# Editing a nanobody against a TlpA family disulfide reductase

The target is a TlpA family protein disulfide reductase from Gammaproteobacteria, and the binder is a nanobody. Residues are numbered sequentially along each chain as shown.

Target sequence: MNRLLRPVVPMLLFACCVAQPVVAEPADFTLQDLSGKPVSLSDFRGRWVVVNFWASWCSPCVREIPELVTFQSNHPDVRVIGINFEEGSARDAAEFLRPFAVNFPNLKIGSMPLAPFEPLEGLPTTAIVDPDGEMVERYLGPMNAANLAATLARHADRSGGPE

Starting nanobody: QVQLQESGGGLVQAGGSLRLSCTTSGLTFRNYTLSWFRQAPGEEREFVGAIITGISRTDYADSVKGRFTISRDNAKNTFYLQMNSLKTEDTAVYYCAARDLESVRFFGDPEYWGQGTQVTVSS

Here is the predicted structure of the unmutated complex.
Amino acid sequence: MNRLLRPVVPMLLFACCVAQPVVAEPADFTLQDLSGKPVSLSDFRGRWVVVNFWASWCSPCVREIPELVTFQSNHPDVRVIGINFEEGSARDAAEFLRPFAVNFPNLKIGSMPLAPFEPLEGLPTTAIVDPDGEMVERYLGPMNAANLAATLARHADRSGGPE
Amino acid sequence: QVQLQESGGGLVQAGGSLRLSCTTSGLTFRNYTLSWFRQAPGEEREFVGAIITGISRTDYADSVKGRFTISRDNAKNTFYLQMNSLKTEDTAVYYCAARDLESVRFFGDPEYWGQGTQVTVSS
Repeated sequence: MNRLLRPVVPMLLFACCVAQPVVAEPADFTLQDLSGKPVSLSDFRGRWVVVNFWASWCSPCVREIPELVTFQSNHPDVRVIGINFEEGSARDAAEFLRPFAVNFPNLKIGSMPLAPFEPLEGLPTTAIVDPDGEMVERYLGPMNAANLAATLARHADRSGGPE
Repeated sequence: QVQLQESGGGLVQAGGSLRLSCTTSGLTFRNYTLSWFRQAPGEEREFVGAIITGISRTDYADSVKGRFTISRDNAKNTFYLQMNSLKTEDTAVYYCAARDLESVRFFGDPEYWGQGTQVTVSS
């Protein structure tokens, strides 16, 4: 039996579908710090976050560490987060960092890529995350404390908008 | 110094599988991007995929994603290209290559190259 054409879909069903916005999810991850304690990016909403991907075998990453320490000291309202982006244990990463006296949390990379930050093109990589959890910049290469501060200032001005 | 040698090339029927090996000497594996490239006659050499040894991350050309897998055996100083669901357009000379991770970028012109191994996929 041929089902004859149905001429009309009820208007009410289309109105319900229009009310479903596309959900834009802010960037988030949960990784363990170097002592095994979970830390989430969403714990730092309301603050600018500097996410720094590094490895102990990466010479320019190692040279950058003191600059990140200086930056964090001068900008207590910003959160620097290091991500140890290498094979090996959290214990080895913690031992490596001990002489640097770091003043910001370091987390160990997991097996799952971190969207939207990965794939990385190299190390060090620094990502800037705004207070709403949006990644607004990803920079490849070492930064000094002054250049990092200037970068954040530019994004802070734009996020507030002129006027 | 650093040397790379491919093996495992040959003739295979379309839809089949083949595993290439790259044996290395003079490398400290944790400090290299290890990659596969291929070159068909009259074409430019193209990237196939890589493993970044210090971080256990892989990257693949879109044309091979889901079909090709890179792995390694550090004890044997060897890394592999497992090729599944082969197509006639996969016919090429395959090269293994290595790039030192001391540079900022994971990817770029490799410093060391193998001699190449022929892969021929027949229909």

Every structure and every outcome below is computed; none has been measured in the lab.

## 1. Gly54Asp

Problem: Gly54 sits in the nanobody's CDR2 loop, where its backbone hydrogen-bonds with the backbone of the target's Glu87. The replacement gives this bare position an acidic side chain. Classify the Gly54Asp variant as predicted to be affinity-enhancing, affinity-reducing, or neutral toward the target.

Solution: Affinity-reducing, by a large predicted margin, so the parent sequence stays as it was. The model no longer settles on a reliable binding pose, and no new contacts can be read from it. A likely reason is charge: the target already presents Glu86 and Glu87 here, and aspartate adds another negative group beside them.

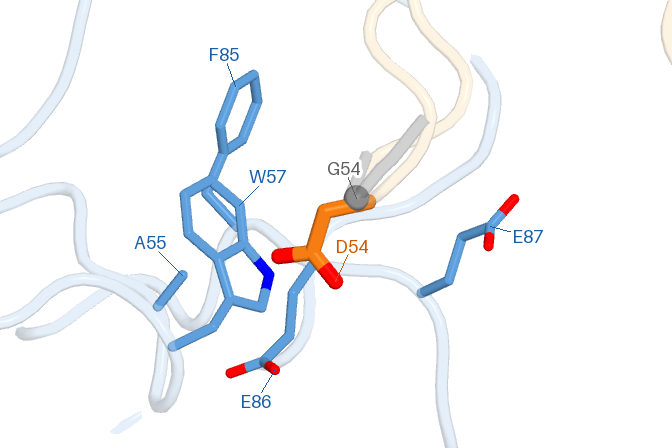
Gly54Asp at the target's Glu86 and Glu87, with the old side chain in gray, the new one in orange and the target's residues in blue, laid onto the earlier design's pose. Throughout, dashed lines are the polar contacts of just the one model drawn; only those that persist from model to model count as bonds in the text.

## 2. Asn31Thr, Ile55Met, Val104Arg and Glu111Asp

Problem: Four positions change together. Asn31, in CDR1, only grazes the target's Trp57. Ile55, in CDR2, lies against the target's Trp57, Phe85 and Glu86. Val104, in CDR3, nestles against the target's Pro60 and Leu140, while its backbone pairs with that of Leu123. Glu111, also in CDR3, has no lasting contact. How would this set be predicted to change the interaction with the target?

Solution: It would weaken it greatly, according to the prediction, and the parent sequence is kept. The modelled complex loses its dependable pose. Val104Arg is a plausible contributor, since it puts a long, charged side chain where a small greasy one met greasy neighbors, but four simultaneous changes can't be untangled.

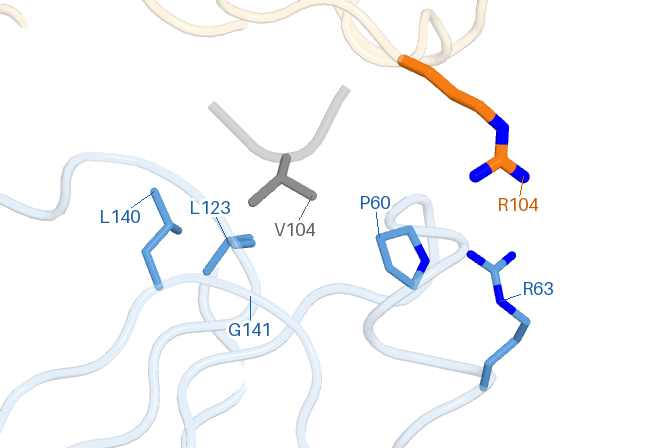
Val104Arg near the target's Pro60, Leu123 and Leu140, laid onto the earlier design's pose.

## 3. Arg30Thr, Gly54Glu, Ile55Val and Arg57Pro

Problem: This variant alters CDR1 once and CDR2 three times. Arg30 makes slight contact with the target's Trp57. Gly54 supplies the backbone hydrogen bond to Glu87, and Ile55 covers Trp57, Phe85 and Glu86. Arg57 does several jobs: it lies on the target's Phe85, its side chain hydrogen-bonds to the backbone of Gly110, and it forms a salt bridge with Glu118. Would ordering this combination be expected to give me a better binder than I have now?

Solution: No, a much worse binder is predicted, and nothing is carried forward. Again the model finds no trustworthy pose. Proline can't replace arginine's positive charge or its side-chain hydrogen bond, which may be part of the trouble, though the other three replacements share the suspicion.

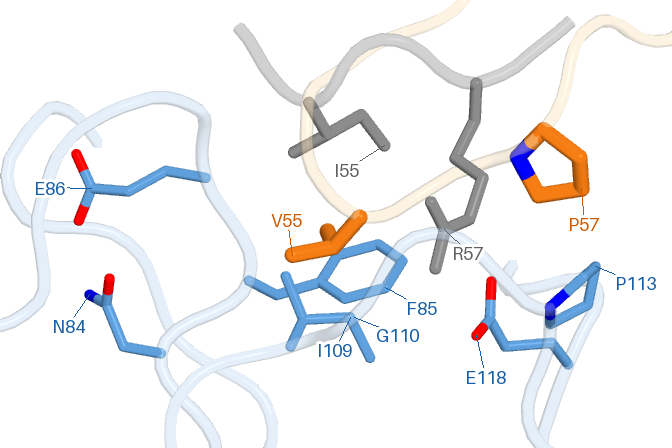
Arg57Pro and Ile55Val near the target's Phe85, Gly110 and Glu118, laid onto the earlier design's pose.

## 4. Ile55Val

Problem: One replacement from the previous set is now tried alone. Ile55 rests on the target's Trp57, Phe85 and Glu86, and valine is the same kind of side chain, one carbon shorter. Is Ile55Val predicted to be a neutral change as far as binding goes?

Solution: No, it's predicted to be beneficial, and Val55 joins the parent sequence. Curiously, the modelled contacts shrink, with Val55 lying against Phe85 alone. The contact list therefore doesn't explain the gain; perhaps a slightly smaller greasy side chain simply fits better.

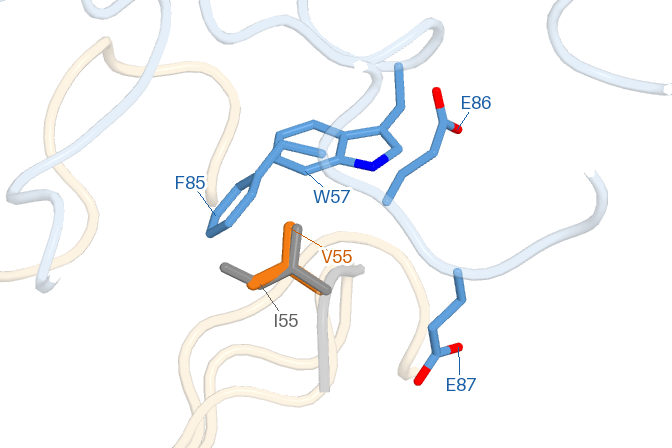
Ile55Val beside the target's Trp57, Phe85 and Glu86.

## 5. Asn31Tyr

Problem: Asn31 is a small polar residue in CDR1 that scarcely reaches the target's Trp57. Tyrosine is larger and aromatic. Report the expected binding outcome of Asn31Tyr relative to the parent sequence.

Solution: Likely improved relative to the parent, so Tyr31 is carried forward with Val55. In the model, Tyr31 now lies firmly against Trp57. An aromatic side chain meeting another aromatic is a reasonable explanation for the predicted gain.

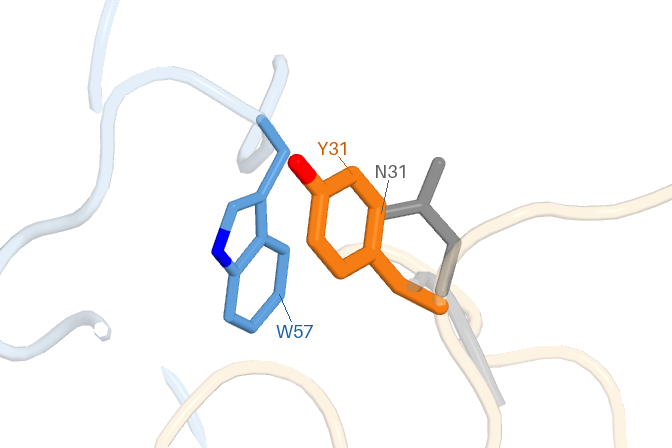
Asn31Tyr facing the target's Trp57.

## 6. Leu101Pro

Problem: Leu101, in CDR3, is another residue that leans on the target's Trp57. Proline is smaller and more rigid. Classify the Leu101Pro variant as predicted to be affinity-enhancing, affinity-reducing, or neutral.

Solution: Affinity-reducing, by prediction, and the parent sequence keeps Leu101. Pro101 has no lasting contact with the target, and Val55 in CDR2 also loses its touch on Glu86. The lost greasy contact with Trp57 probably matters in this parent.

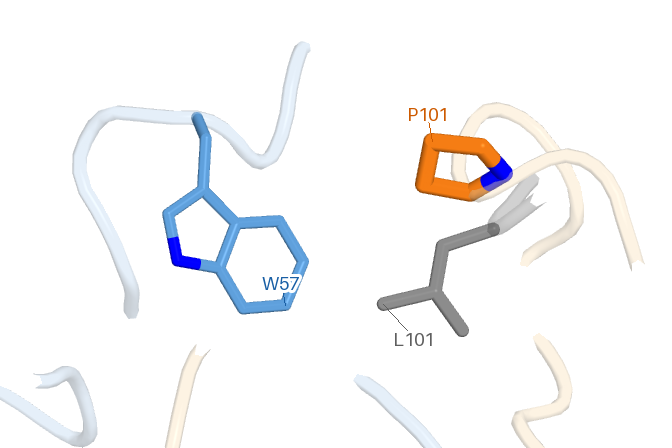
Leu101Pro near the target's Trp57.

## 7. Tyr31Gly, Thr33Val, Arg99Lys and Leu101Pro

Problem: Leu101Pro returns, now with three partners. Tyr31 and Leu101 both pack against the target's Trp57, while Thr33 in CDR1 and Arg99 in CDR3 have no steady target contact. How would the set be predicted to change the interaction?

Solution: It would strengthen it, the prediction says, and all four replacements enter the parent sequence. Gly31 and Pro101 merely graze Trp57, but neighbors take over. The nanobody's Arg30 now packs on Trp57 and hydrogen-bonds to the target's Ser56, and its Glu102 hydrogen-bonds to the target's Ser59. The nanobody's own Ser56 loses some contact with Glu87. The new polar contacts may outweigh the lost packing, but no single replacement can claim the credit. Leu101Pro, unfavorable alone, evidently depends on its surroundings.

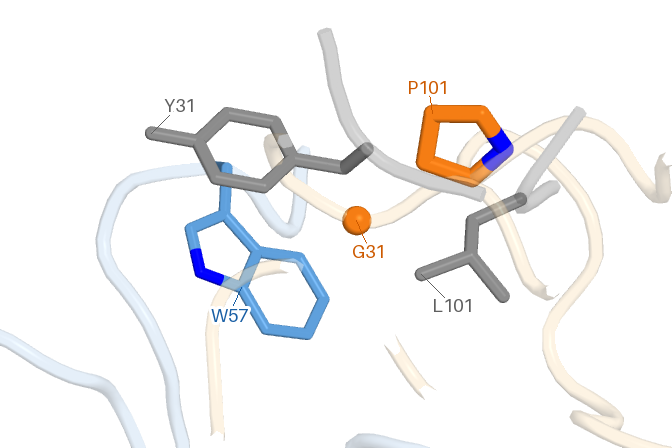
Leu101Pro and Tyr31Gly around the target's Trp57.

## 8. Gly54Glu, Val55Leu, Arg105Thr and Phe106Val

Problem: Gly54 still makes its backbone hydrogen bond with Glu87, and Val55 packs on Phe85 and Glu86. In CDR3, Arg105 forms a salt bridge with the target's Glu121 and lies on Leu140. Phe106 covers Phe85, Leu120, Glu121, Gly122 and Leu123, with a backbone hydrogen bond to Glu121. Would ordering this variant be expected to give me a better binder than I have now?

Solution: No, a far worse binder is predicted, and the parent sequence stands. The model can't place the variant reliably. Threonine has no charge to offer Glu121, and valine is much smaller than phenylalanine, so either could hurt, as could the acid at position 54.

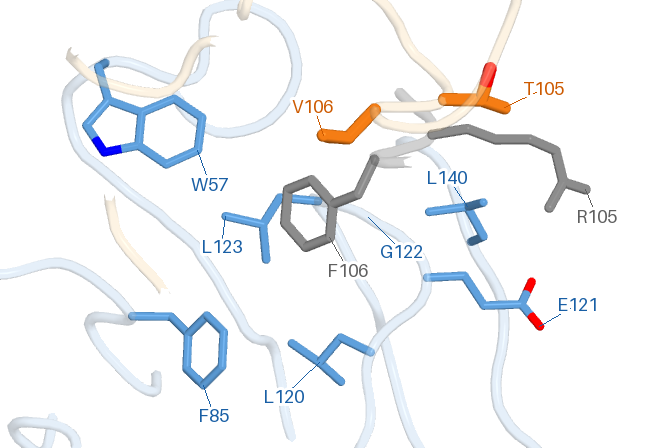
Phe106Val and Arg105Thr near the target's Phe85, Leu120, Glu121 and Leu140.

## 9. Gly31Met, Val55Asn, Ser56Asn and Phe107Arg

Problem: Gly31 brushes Trp57, and Val55 packs on Phe85 and Glu86. The nanobody's Ser56, in CDR2, lightly meets Glu87, and Phe107, in CDR3, skims Leu120 and Glu121. Is this set predicted to be neutral as far as binding goes?

Solution: No, it's predicted to be strongly detrimental, and it is dropped. Some new contacts look attractive: the Asn55 side chain hydrogen-bonds to the backbone of Phe85, and Asn56 hydrogen-bonds to Glu87. Met31 and Arg107, however, hold nothing steadily. Arg30 loses both its contacts, and Arg72, in the framework, loses its salt bridge with Glu87. Those losses may outweigh the gains, whichever replacement caused them.

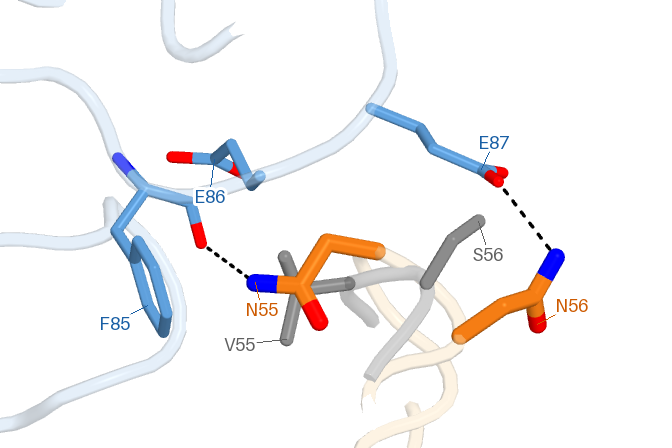
Val55Asn and Ser56Asn beside the target's Phe85, Glu86 and Glu87.

## 10. Gly31Asp

Problem: Gly31 has no side chain and only skims Trp57, next door to the hard-working Arg30. Report the expected binding outcome of Gly31Asp relative to the parent sequence.

Solution: Likely impaired, and severely so, which leaves Gly31 in place. Asp31 does pack on Trp57, but Arg30 loses both its packing there and its hydrogen bond to the target's Ser56. A negative charge beside Arg30 may well disturb that arginine's role.

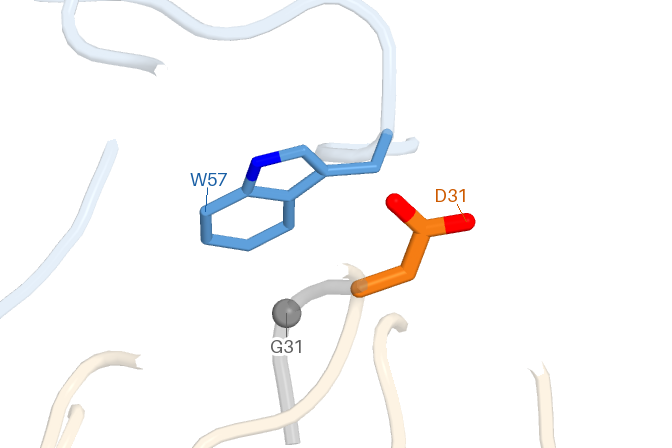
Gly31Asp near the target's Trp57.

## 11. Arg30Tyr, Thr53Lys, Gly54Asn and Arg105Glu

Problem: Arg30 packs on Trp57 and hydrogen-bonds to the target's Ser56. Thr53, in CDR2, lightly touches Trp57. Gly54 offers its backbone to Glu87, and Arg105 pairs with Glu121 while lying on Leu140. Classify this variant as predicted to be affinity-enhancing, affinity-reducing, or neutral.

Solution: Affinity-reducing, with a large predicted drop, so none of it is kept. Lys53 gains packing on Glu86, but Tyr30 holds nothing steadily, Asn54 only skims Glu87, and Glu105 has just faint contacts with Glu121, Gly122 and Leu140. Reversing the charge at position 105 sets acid against acid, a probable though unisolated contributor.

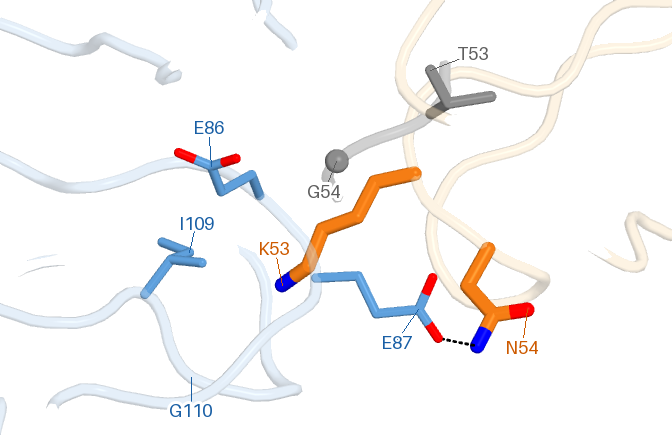
Gly54Asn and Thr53Lys near the target's Glu86 and Glu87, with the old binder laid onto the new pose.

## 12. Ser56Val

Problem: The nanobody's Ser56 is a small polar residue that lightly touches the target's Glu87. Valine is similar in size but greasy. How would Ser56Val be predicted to change the interaction with the target?

Solution: It would weaken it considerably, by prediction, and serine stays. Val56 actually packs more closely on Glu87, while Arg30 loses its hydrogen bond to the target's Ser56. A greasy side chain is a poor partner for a charged one, which may be why more contact brings no benefit.

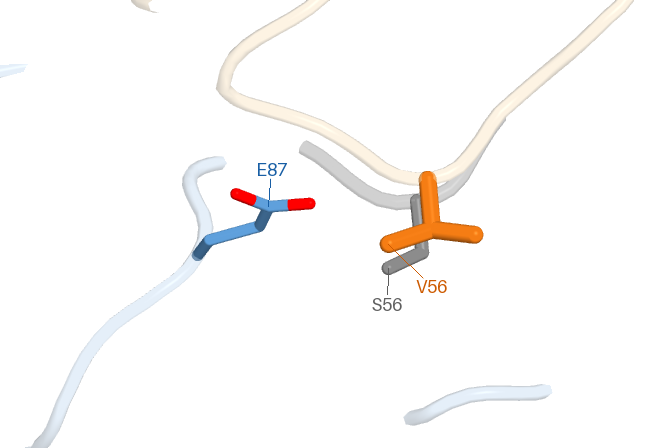
Ser56Val beside the target's Glu87.

## 13. Thr53Arg

Problem: Thr53 barely meets Trp57, and the acidic Glu86 and Glu87 are nearby. Would ordering Thr53Arg be expected to give me a better binder than I have now?

Solution: No, a much worse binder is predicted, and Thr53 remains. Arg53 makes only a faint contact with Glu87 in place of the one with Trp57. Opposite charges might have been expected to help, and the contacts don't account for so large a drop.

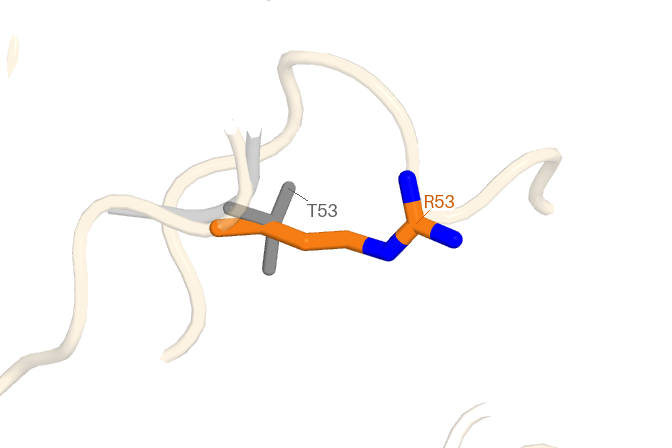
Thr53Arg, with no target residue close enough to be drawn.

## 14. Ser56Lys

Problem: Position 56 of the nanobody is tested again, this time with a long, positively charged side chain facing Glu87. Is Ser56Lys predicted to be a neutral change as far as binding goes?

Solution: No, it's predicted to be detrimental, and the parent sequence is unchanged. Lys56 touches Glu87 as lightly as serine did, with no salt bridge. The contacts don't explain the loss, though they show that the added charge finds no firm partner.

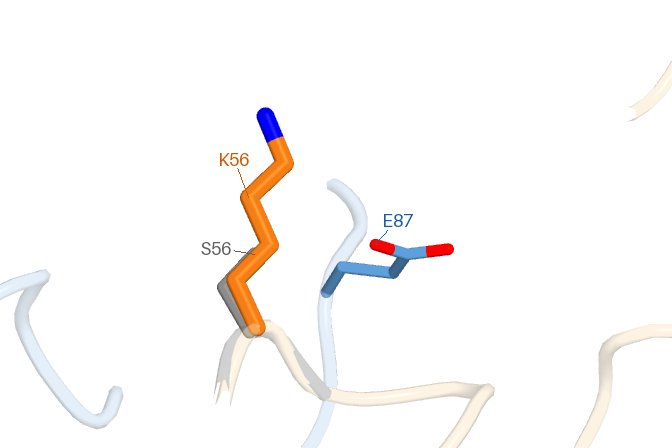
Ser56Lys near the target's Glu87.

## 15. Ser56Glu, Arg57Lys, Val104Ser and Phe106Ile

Problem: Ser56 grazes Glu87. Arg57 packs on Phe85, bonds through its side chain to the backbone of Gly110 and pairs with Glu118. Val104 packs on Leu140 and shares a backbone hydrogen bond with Leu123, and Phe106 covers the stretch from Leu120 to Leu123 as well as Phe85. Report the expected binding outcome relative to the parent sequence.

Solution: Likely impaired, and heavily, so the parent sequence holds. The model gives no dependable pose. Ser56Glu sets a negative charge near Glu87, a plausible problem, but the blame can't be divided among the four.

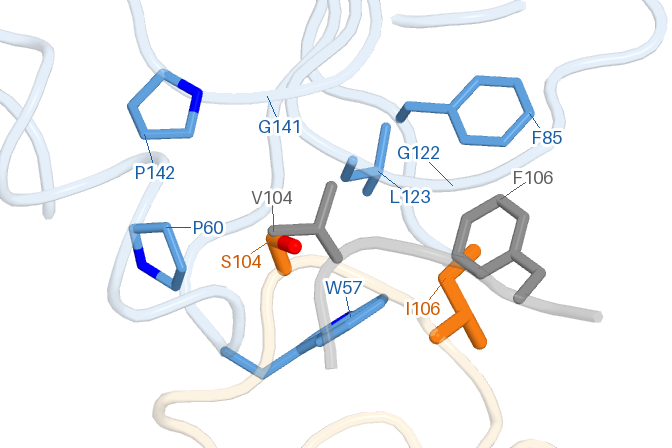
Phe106Ile and Val104Ser near the target's Pro60, Phe85 and Leu123.

## 16. Ile52Leu, Arg57Lys, Arg105His and Phe106Ile

Problem: Ile52, in CDR2, slightly touches Trp57. The other three are the main contacts already met: Arg57 with Phe85, Gly110 and Glu118, Arg105 with Glu121 and Leu140, and Phe106 across Phe85 and Leu120 to Leu123. Classify this variant as predicted to be affinity-enhancing, affinity-reducing, or neutral.

Solution: Affinity-reducing, again by a wide predicted margin, and no reliable pose emerges. Isoleucine lacks phenylalanine's aromatic ring, and histidine carries a positive charge less dependably than arginine. Either may contribute, but neither is isolated.

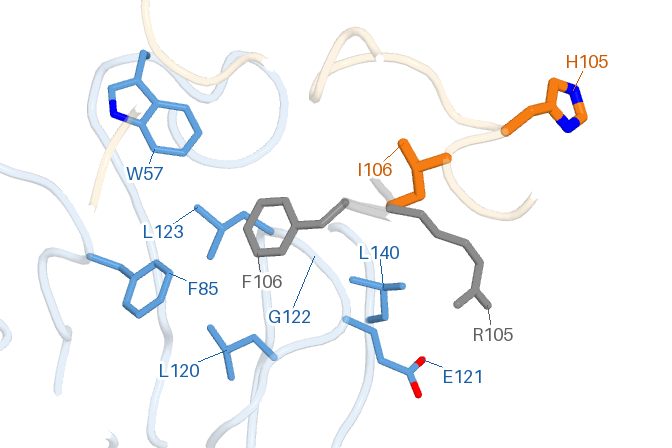
Phe106Ile and Arg105His near the target's Phe85, Leu120 and Glu121, laid onto the earlier design's pose.

## The best design

The best design is the parent sequence set by the seventh variant. It differs from the starting nanobody by Asn31Gly, Thr33Val, Ile55Val, Arg99Lys and Leu101Pro, and is predicted to bind far better.

Best nanobody: QVQLQESGGGLVQAGGSLRLSCTTSGLTFRGYVLSWFRQAPGEEREFVGAIITGVSRTDYADSVKGRFTISRDNAKNTFYLQMNSLKTEDTAVYYCAAKDPESVRFFGDPEYWGQGTQVTVSS

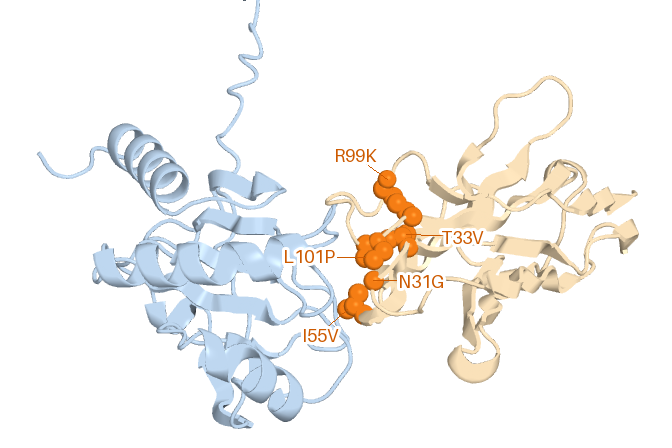
The whole complex, with the target in pale blue, the nanobody in pale orange and the side chains that differ from the start as orange spheres.

## What this target wants from a binder

The predictions favor a nanobody that answers the target's acidic patches with well-placed arginines and its greasy surfaces with greasy side chains. Arg57 meets Glu118, Arg72 meets Glu87 and Arg105 meets Glu121. Every variant that replaced Arg57 or Arg105 is predicted to do far worse, though always alongside other changes. Phe106 and Val104 cover the greasy CDR3 side, and their replacements carry the same caveat.

In CDR2, position 54 favors glycine: aspartate fails alone, while glutamate and asparagine fail in company. Position 55 favors a compact greasy residue, with valine predicted better than isoleucine. Position 56 favors a small polar serine, since valine and lysine are each predicted to hurt on their own. Thr53 is best left alone, as arginine there is predicted to be costly. Positive charge near Glu86 and Glu87 is no guaranteed gain.

Around Trp57, context decides. Tyrosine at position 31 helps the early parent, yet the best design has glycine there, with Arg30 on Trp57, and aspartate at that position is predicted to be harmful. Proline at position 101 hurts alone but belongs to a winning set. The predictions favor avoiding added acids near Glu86 and Glu87, preserving the arginine pairings, and retesting CDR1 and CDR3 changes whenever their neighbors change.